Scientist: The target is the copper homeostasis protein cutC homolog from Secundilactobacillus.

Target sequence: MIKMPLIENATQLPELVGQAGLRHLLITDNLTNGGTTVSKGVMAESIRYAHENGASLDFVIRPRIGQAQYTDTELKIMEADILEAQQLGADGVVMSALGPDNTLDTDGLNNLIAAAGGMTLSFNHDLDTLTETDQTAALDWLAAAGFDRVLTTNFDHLSDRIKLAQDKGLSLVPISSSTSATETLVASAALNYVIEIQK

Starting nanobody, numbered sequentially along the chain: QVQLQESGGGLVQAGGSLRLSCAASAAISSFDLVGWYRQAPGKERAAAAAAFRDGTGNAADSVKGRFTISRDNAKNTVYLQMNSLKPEDTAVYYCAAINVLDPDDEYWGQGTQVTVSS

In silico complex, binder last:
Amino acid sequence: MIKMPLIENATQLPELVGQAGLRHLLITDNLTNGGTTVSKGVMAESIRYAHENGASLDFVIRPRIGQAQYTDTELKIMEADILEAQQLGADGVVMSALGPDNTLDTDGLNNLIAAAGGMTLSFNHDLDTLTETDQTAALDWLAAAGFDRVLTTNFDHLSDRIKLAQDKGLSLVPISSSTSATETLVASAALNYVIEIQK
Amino acid sequence: QVQLQESGGGLVQAGGSLRLSCAASAAISSFDLVGWYRQAPGKERAAAAAAFRDGTGNAADSVKGRFTISRDNAKNTVYLQMNSLKPEDTAVYYCAAINVLDPDDEYWGQGTQVTVSS
């Protein structure tokens, strides 16, 4: 089980990478509002620093706050940001795209996945907005498309949902805002990963 | 402000059972997680079991099959049924109620002592 800090920008990166066991981190901007893509400068400098110190970085790709139903222009922005992350040597990306029916935007996602190359793919917690039936179908698609992780802030039926994702070759990753909540989640579920929001 | 009060601790012989209760001053359905932690003498506090918002619960691997968490929403109470107790289960047991995405919304009880004699 790996604990992955989610941090805003790169200000805390030297401190956190220097602490024992913190070798996988996620970076976003606007964390308190749900997280958006950081600037190219943040990507470039944080990747260089993390790799020099044996750490990996995943980046949240989100062009604006709010629901994950994006326009064609917004999808193009995400594609460009993913290409930049890939060129700079990022280890992974966190993304989501939903259609108007509150299902996956599979055409949009295929374009974003192509831009990601060989980076680790994580689907953001926007999947939590789908019905239980639609989430199960979405997990099948995400697994076949090469995603590694699905993030969640929904703790209903968590153990059953973890097993369901694992059976499909995915890791369901709960997001937590406190060390105590993280320890409770770890104790109560067979997790591969947990994300802890760093303040 | 939410208050949590544990009860049901005490002295028990190895192989015995105890049932801990955690009474909350607010609806327990309002929290993402209600959890039980334990702290043995000279050790760090460790998580033992959780009850999720939907009323289901899971025990940590270290006590799986022996400890069962459950809840009664009508009484605002969470229970920890501890069976087949061992001396290494001797600890102070704490209840916590947590909204996972709000660090200001995390509450702890005062603890109840459980002592398991060999």

Colleague: All structures and binding effects here are predicted by computation rather than measured.

Scientist: The first round is E106D. The binder's Glu106, in CDR3, hydrogen-bonds to the target's Ser178 and Ser180. What happens?

Colleague: Predicted binding is essentially unchanged. The shorter Asp keeps the bond to Ser180 but loses Ser178, suggesting that bond is dispensable. The parent sequence keeps Glu106.

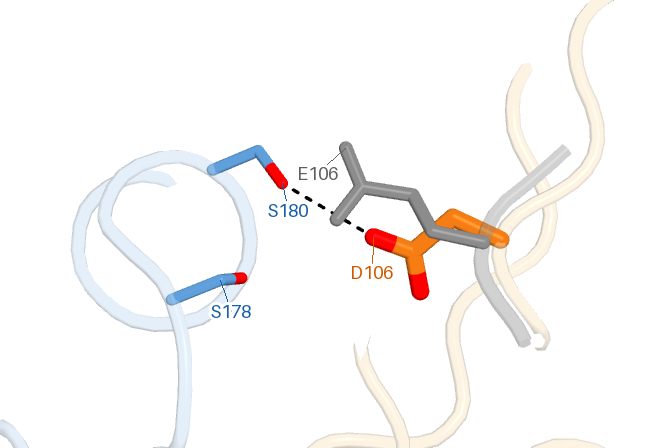
E106D near Ser178 and Ser180, with the old side chain gray, the new one orange and target residues blue. The close-ups each come from a single predicted structure, whose polar contacts are dashed; a bond that most other predictions lack is treated as absent in the text.

Scientist: What about I98F? Ile98, in CDR3, rests against the target's Ser180 and Ala181.

Colleague: Predicted affinity decreases sharply, and no reliable binding pose emerges. The ring is probably too bulky to sit against this helix.

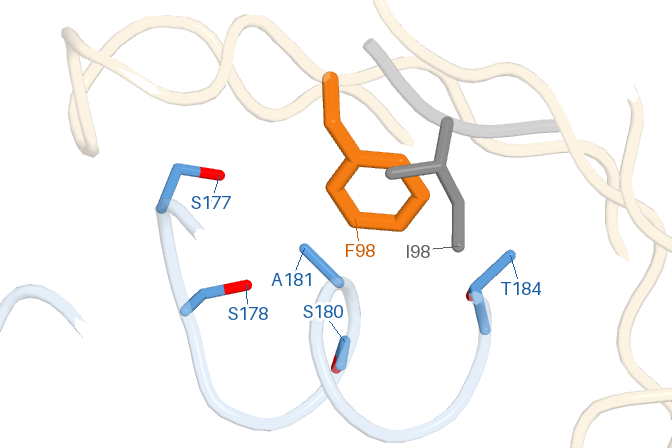
I98F beside the target's Ser180, Ala181 and Thr184.

Scientist: And V100N? Val100, in CDR3, touches the target's Phe155, Ser176 and Ala181, and its backbone hydrogen-bonds to Ser177.

Colleague: Predicted binding is improved. Asn still touches Phe155 and Ser176, and hydrogen-bonds to the Ile175 backbone and to Ser177's backbone and side chain. Its amide likely satisfies polar groups that valine's side chain cannot. V100N enters the parent sequence.

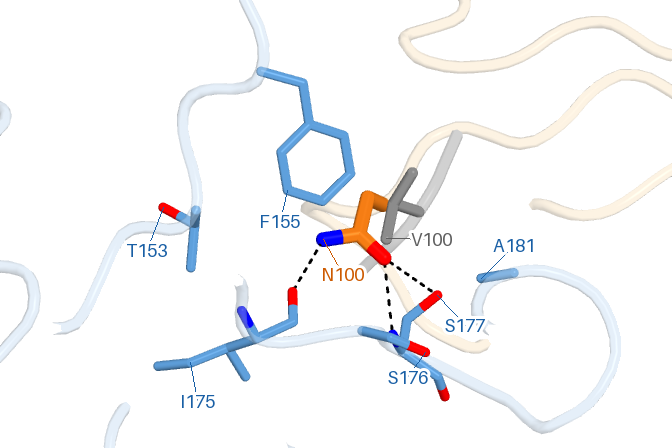
V100N among the target's Phe155, Ile175, Ser176 and Ser177.

Scientist: In CDR2, Asn58 lies against the target's Ser188. How does N58A fare?

Colleague: It is expected to be a weaker binder. Ala still touches Ser188, but the binder's Leu33 loses the target's Leu185, and its Tyr37 loses a bond to the Thr184 backbone. Asn may help position the binder along this helix.

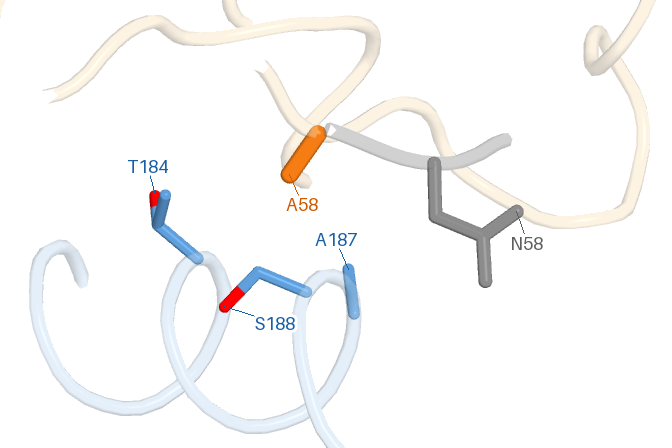
N58A near the target's Thr184, Ala187 and Ser188.

Scientist: Its neighbor Gly57 only grazes Ser188. What does G57Q do?

Colleague: That is predicted to be strongly deleterious, leaving no trustworthy pose. A long side chain may crowd the site or disturb the CDR2 loop.

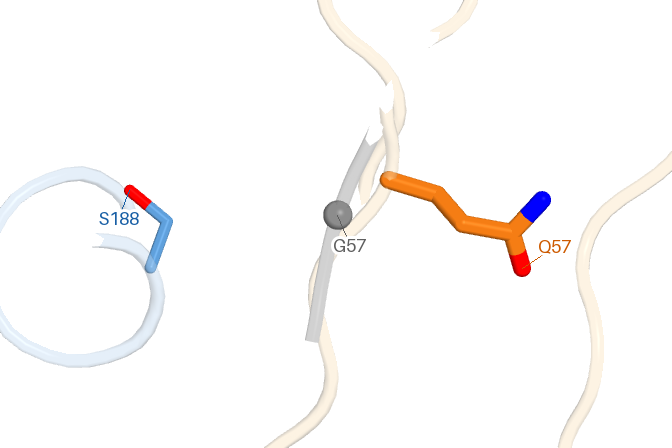
G57Q with the target's Ser188.

Scientist: Next is A59I, also in CDR2. Ala59 has just a faint contact with the target's Ala187.

Colleague: By the model, this design is much less likely to bind. Ile makes hardly any contact either, while the binder's Leu33 loses the target's Ala181 and Leu185, and Tyr37 again loses its Thr184 backbone bond. The added bulk seems to act indirectly.

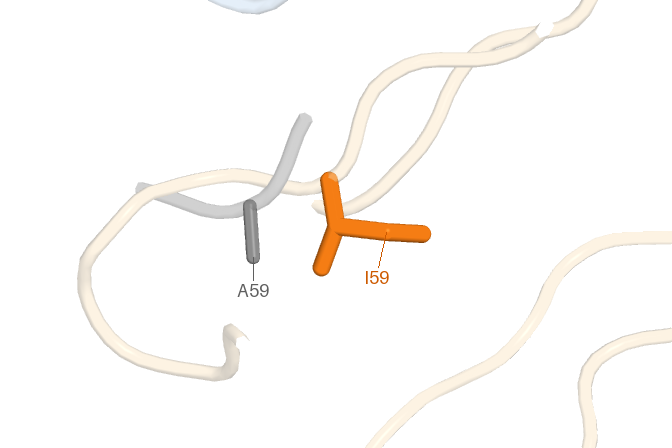
A59I, with no target residue close enough to draw.

Scientist: Leu33, in CDR1, nestles against the target's Phe155, Ala181, Thr184 and Leu185. What about L33I?

Colleague: Predicted binding is greatly reduced. Ile loses Leu185 but keeps the others. It branches closer to the backbone, so it probably fits this largely hydrophobic patch less well.

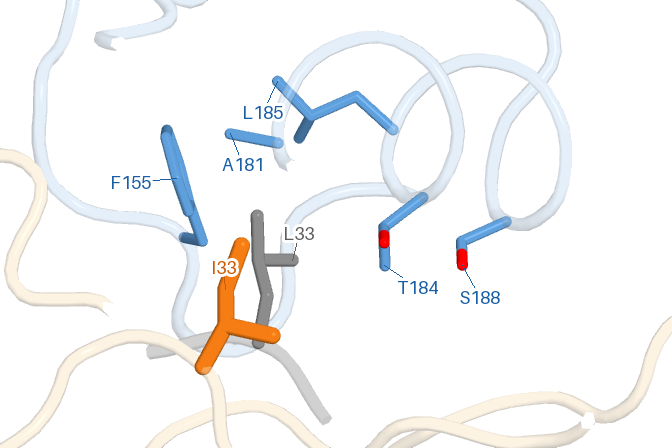
L33I facing the target's Phe155, Ala181, Thr184 and Leu185.

Scientist: And L33A, against the same patch?

Colleague: Predicted affinity decreases. Ala only brushes Thr184, presumably leaving the patch uncovered. Both substitutions lose Leu185, though the contacts don't explain why Ile fares worse than Ala.

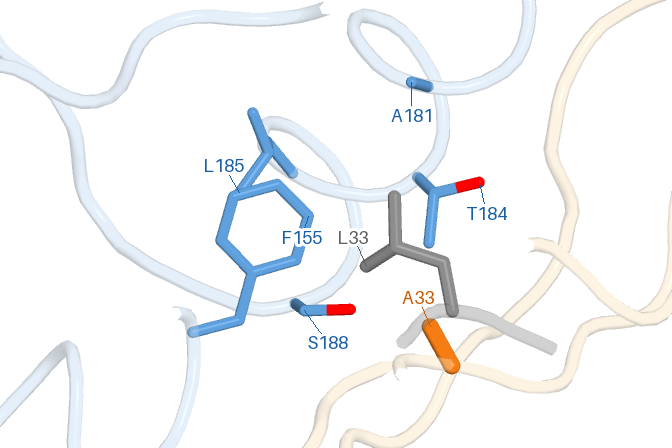
L33A with the target's Phe155, Ala181, Thr184 and Leu185.

Scientist: Now F52L. Phe52, in CDR2, contacts the target's Phe155, Leu158, Leu185, Ser188 and Ala189.

Colleague: This is expected to be a much stronger binder. Of those contacts, Leu retains only Ser188, so contacts alone don't account for the gain. Perhaps it fills the space with less strain than the rigid ring. The parent sequence now carries V100N/F52L.

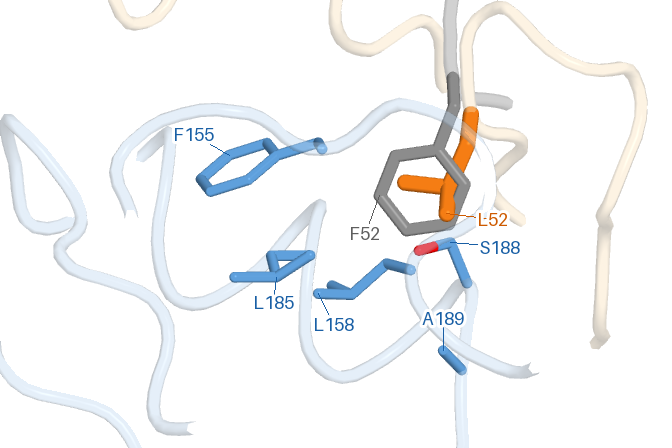
F52L near the target's Phe155, Leu158, Leu185 and Ser188.

Scientist: Back to Asn58, which still rests on Ser188. What happens with N58F?

Colleague: Predicted binding is severely reduced. Phe touches the target's Leu185, Ser188 and Ala190, but the binder shifts and its Leu33 loses Phe155, Ala181 and Thr184. The ring appears to make room at the expense of the central packing.

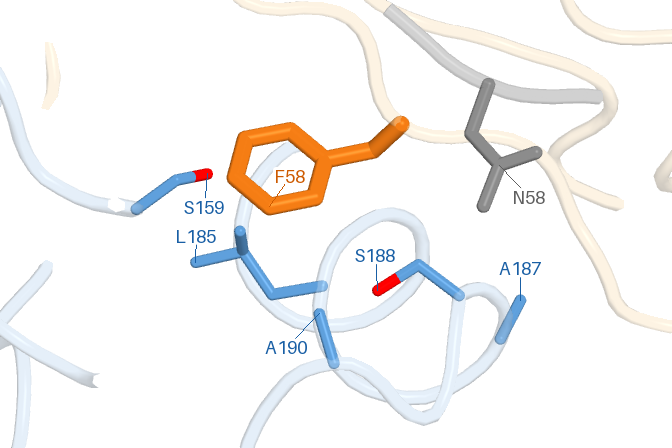
N58F beside the target's Leu185, Ser188 and Ala190.

Scientist: Asp54, in CDR2, leans on the target's His157 and hydrogen-bonds to its backbone. How about D54L?

Colleague: The substitution is predicted to be highly deleterious. Leu touches the target's Asp156 and has a backbone-to-backbone bond with His157, but its side chain cannot hydrogen-bond. This polar loop likely suits a polar partner.

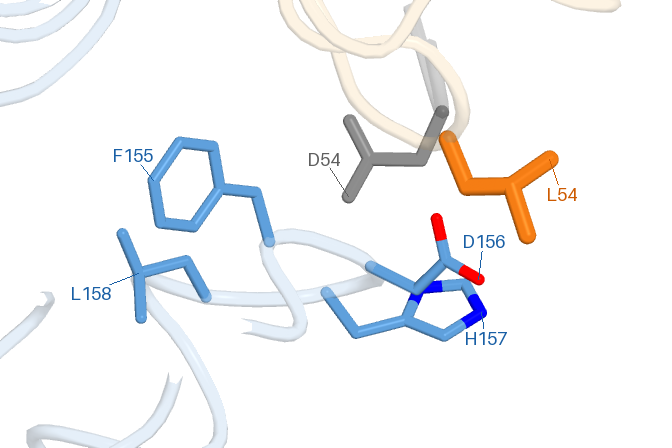
D54L at the target's Asp156 and His157.

Scientist: Leu52 sits against the target's Ser188. What does L52V bring?

Colleague: A large decrease in predicted affinity. Val touches Phe155 instead of Ser188. With Phe also less favored, the site seems to need leucine's intermediate size and shape.

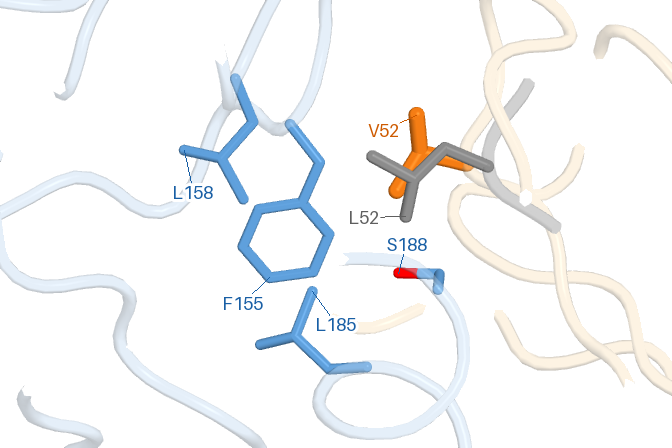
L52V among the target's Phe155, Leu158, Leu185 and Ser188.

Scientist: And I98Q, where Ile98 contacts Ser180 and Ala181?

Colleague: The model makes this one less likely to bind. Gln hydrogen-bonds to the target's Thr184 but gives up both packing contacts. Taken with the Phe result, that suggests a modestly sized nonpolar side chain fits best.

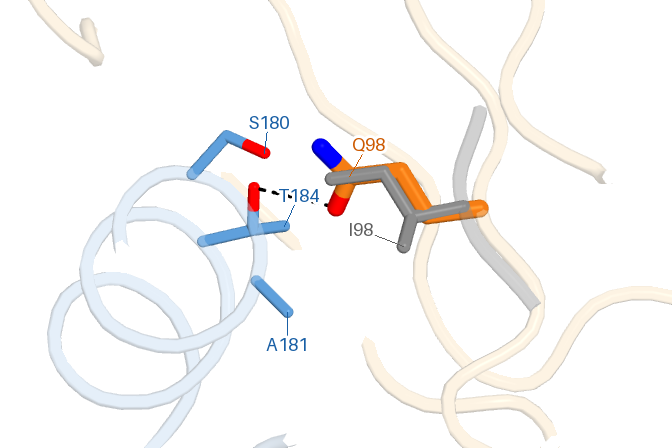
I98Q near the target's Ser180, Ala181 and Thr184.

Scientist: What about G57T, at the glycine that skims Ser188?

Colleague: Predicted binding is reduced. Thr likewise only skims Ser188, so the contacts offer little explanation. Its branched side chain may suit the loop poorly.

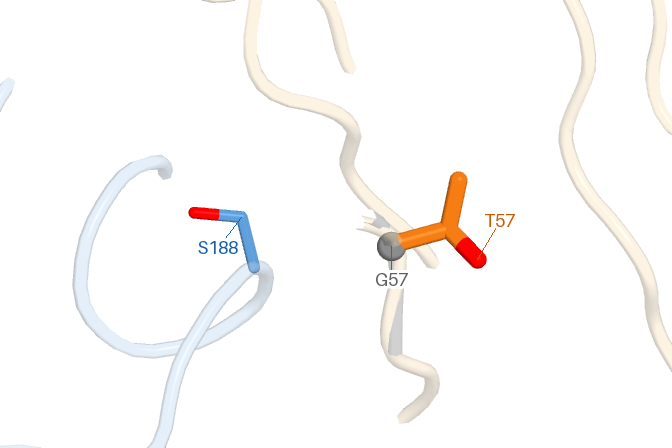
G57T with the target's Ser188.

Scientist: And G57S, at that same lightly touching glycine?

Colleague: That is predicted to be beneficial, although Ser188 remains only a marginal contact. Ser might steady the loop without the bulk of Thr or Gln. G57S joins the parent sequence.

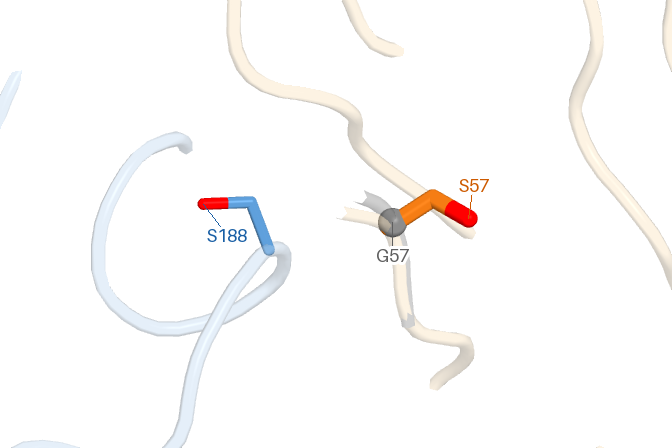
G57S with the target's Ser188.

Scientist: Asn100 touches the target's Phe155 and Ser176 and hydrogen-bonds to Ile175 and Ser177. How does N100Y do?

Colleague: It is expected to be a far weaker binder, with no dependable pose. Tyr probably overfills the site and cannot reproduce the amide's hydrogen bonds.

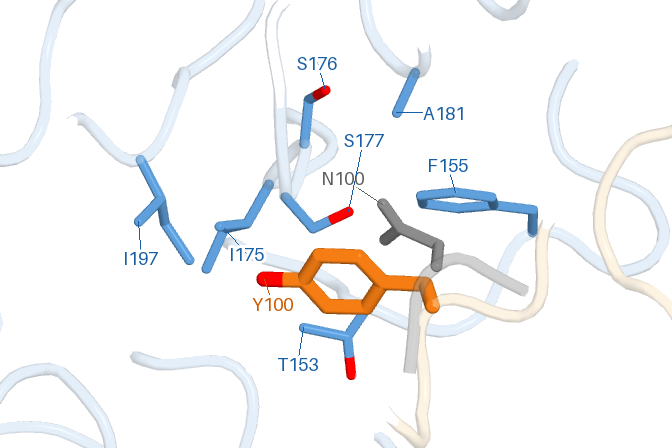
N100Y among the target's Phe155, Ile175, Ser176 and Ser177.

Scientist: Which design is best overall?

Colleague: The one carrying F52L/G57S/V100N. Its predicted binding is greatly improved over the start, and its interface is modelled with confidence.

Final sequence: QVQLQESGGGLVQAGGSLRLSCAASAAISSFDLVGWYRQAPGKERAAAAAALRDGTSNAADSVKGRFTISRDNAKNTVYLQMNSLKPEDTAVYYCAAINNLDPDDEYWGQGTQVTVSS

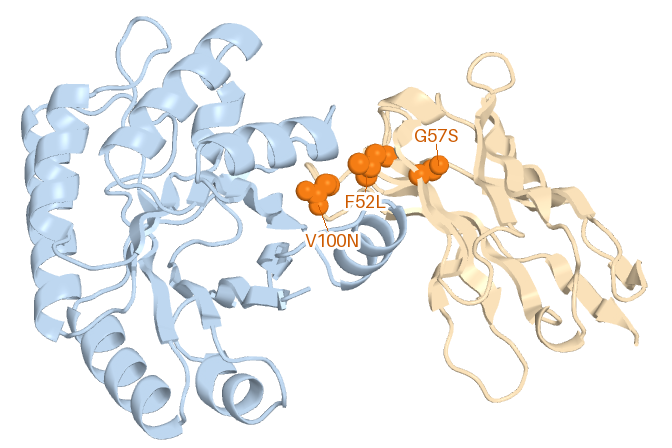
The final complex, with the target pale blue, the binder pale orange and the F52L/G57S/V100N side chains as orange spheres.

Scientist: So what does this target want from a binder?

Colleague: The predictions favor well-fitted aliphatic side chains along the target's helix from Ser180 to Ser188. The binder's Leu33 covers Phe155, Ala181, Thr184 and Leu185, its Ile98 meets Ser180 and Ala181, and its Leu52 touches Ser188 and, in the final model, Leu158.

Around that core, they favor compact polar residues on the binder: Asn100 bonding to Ile175 and Ser177, Asp54 at His157, and Asn58 against Ser188. Position 106 accepts Glu or Asp facing Ser180. The binder's framework Tyr37 also bonds to Thr184, and its Arg53 forms a salt bridge with Asp156, though neither is varied here.

Small residues are preferred at binder positions 57 and 59, namely Ser and Ala. The predictions argue against aromatic rings at 52, 58, 98 and 100, against replacing Leu33 or Leu52 with shorter or beta-branched residues, and against making Asp54 hydrophobic.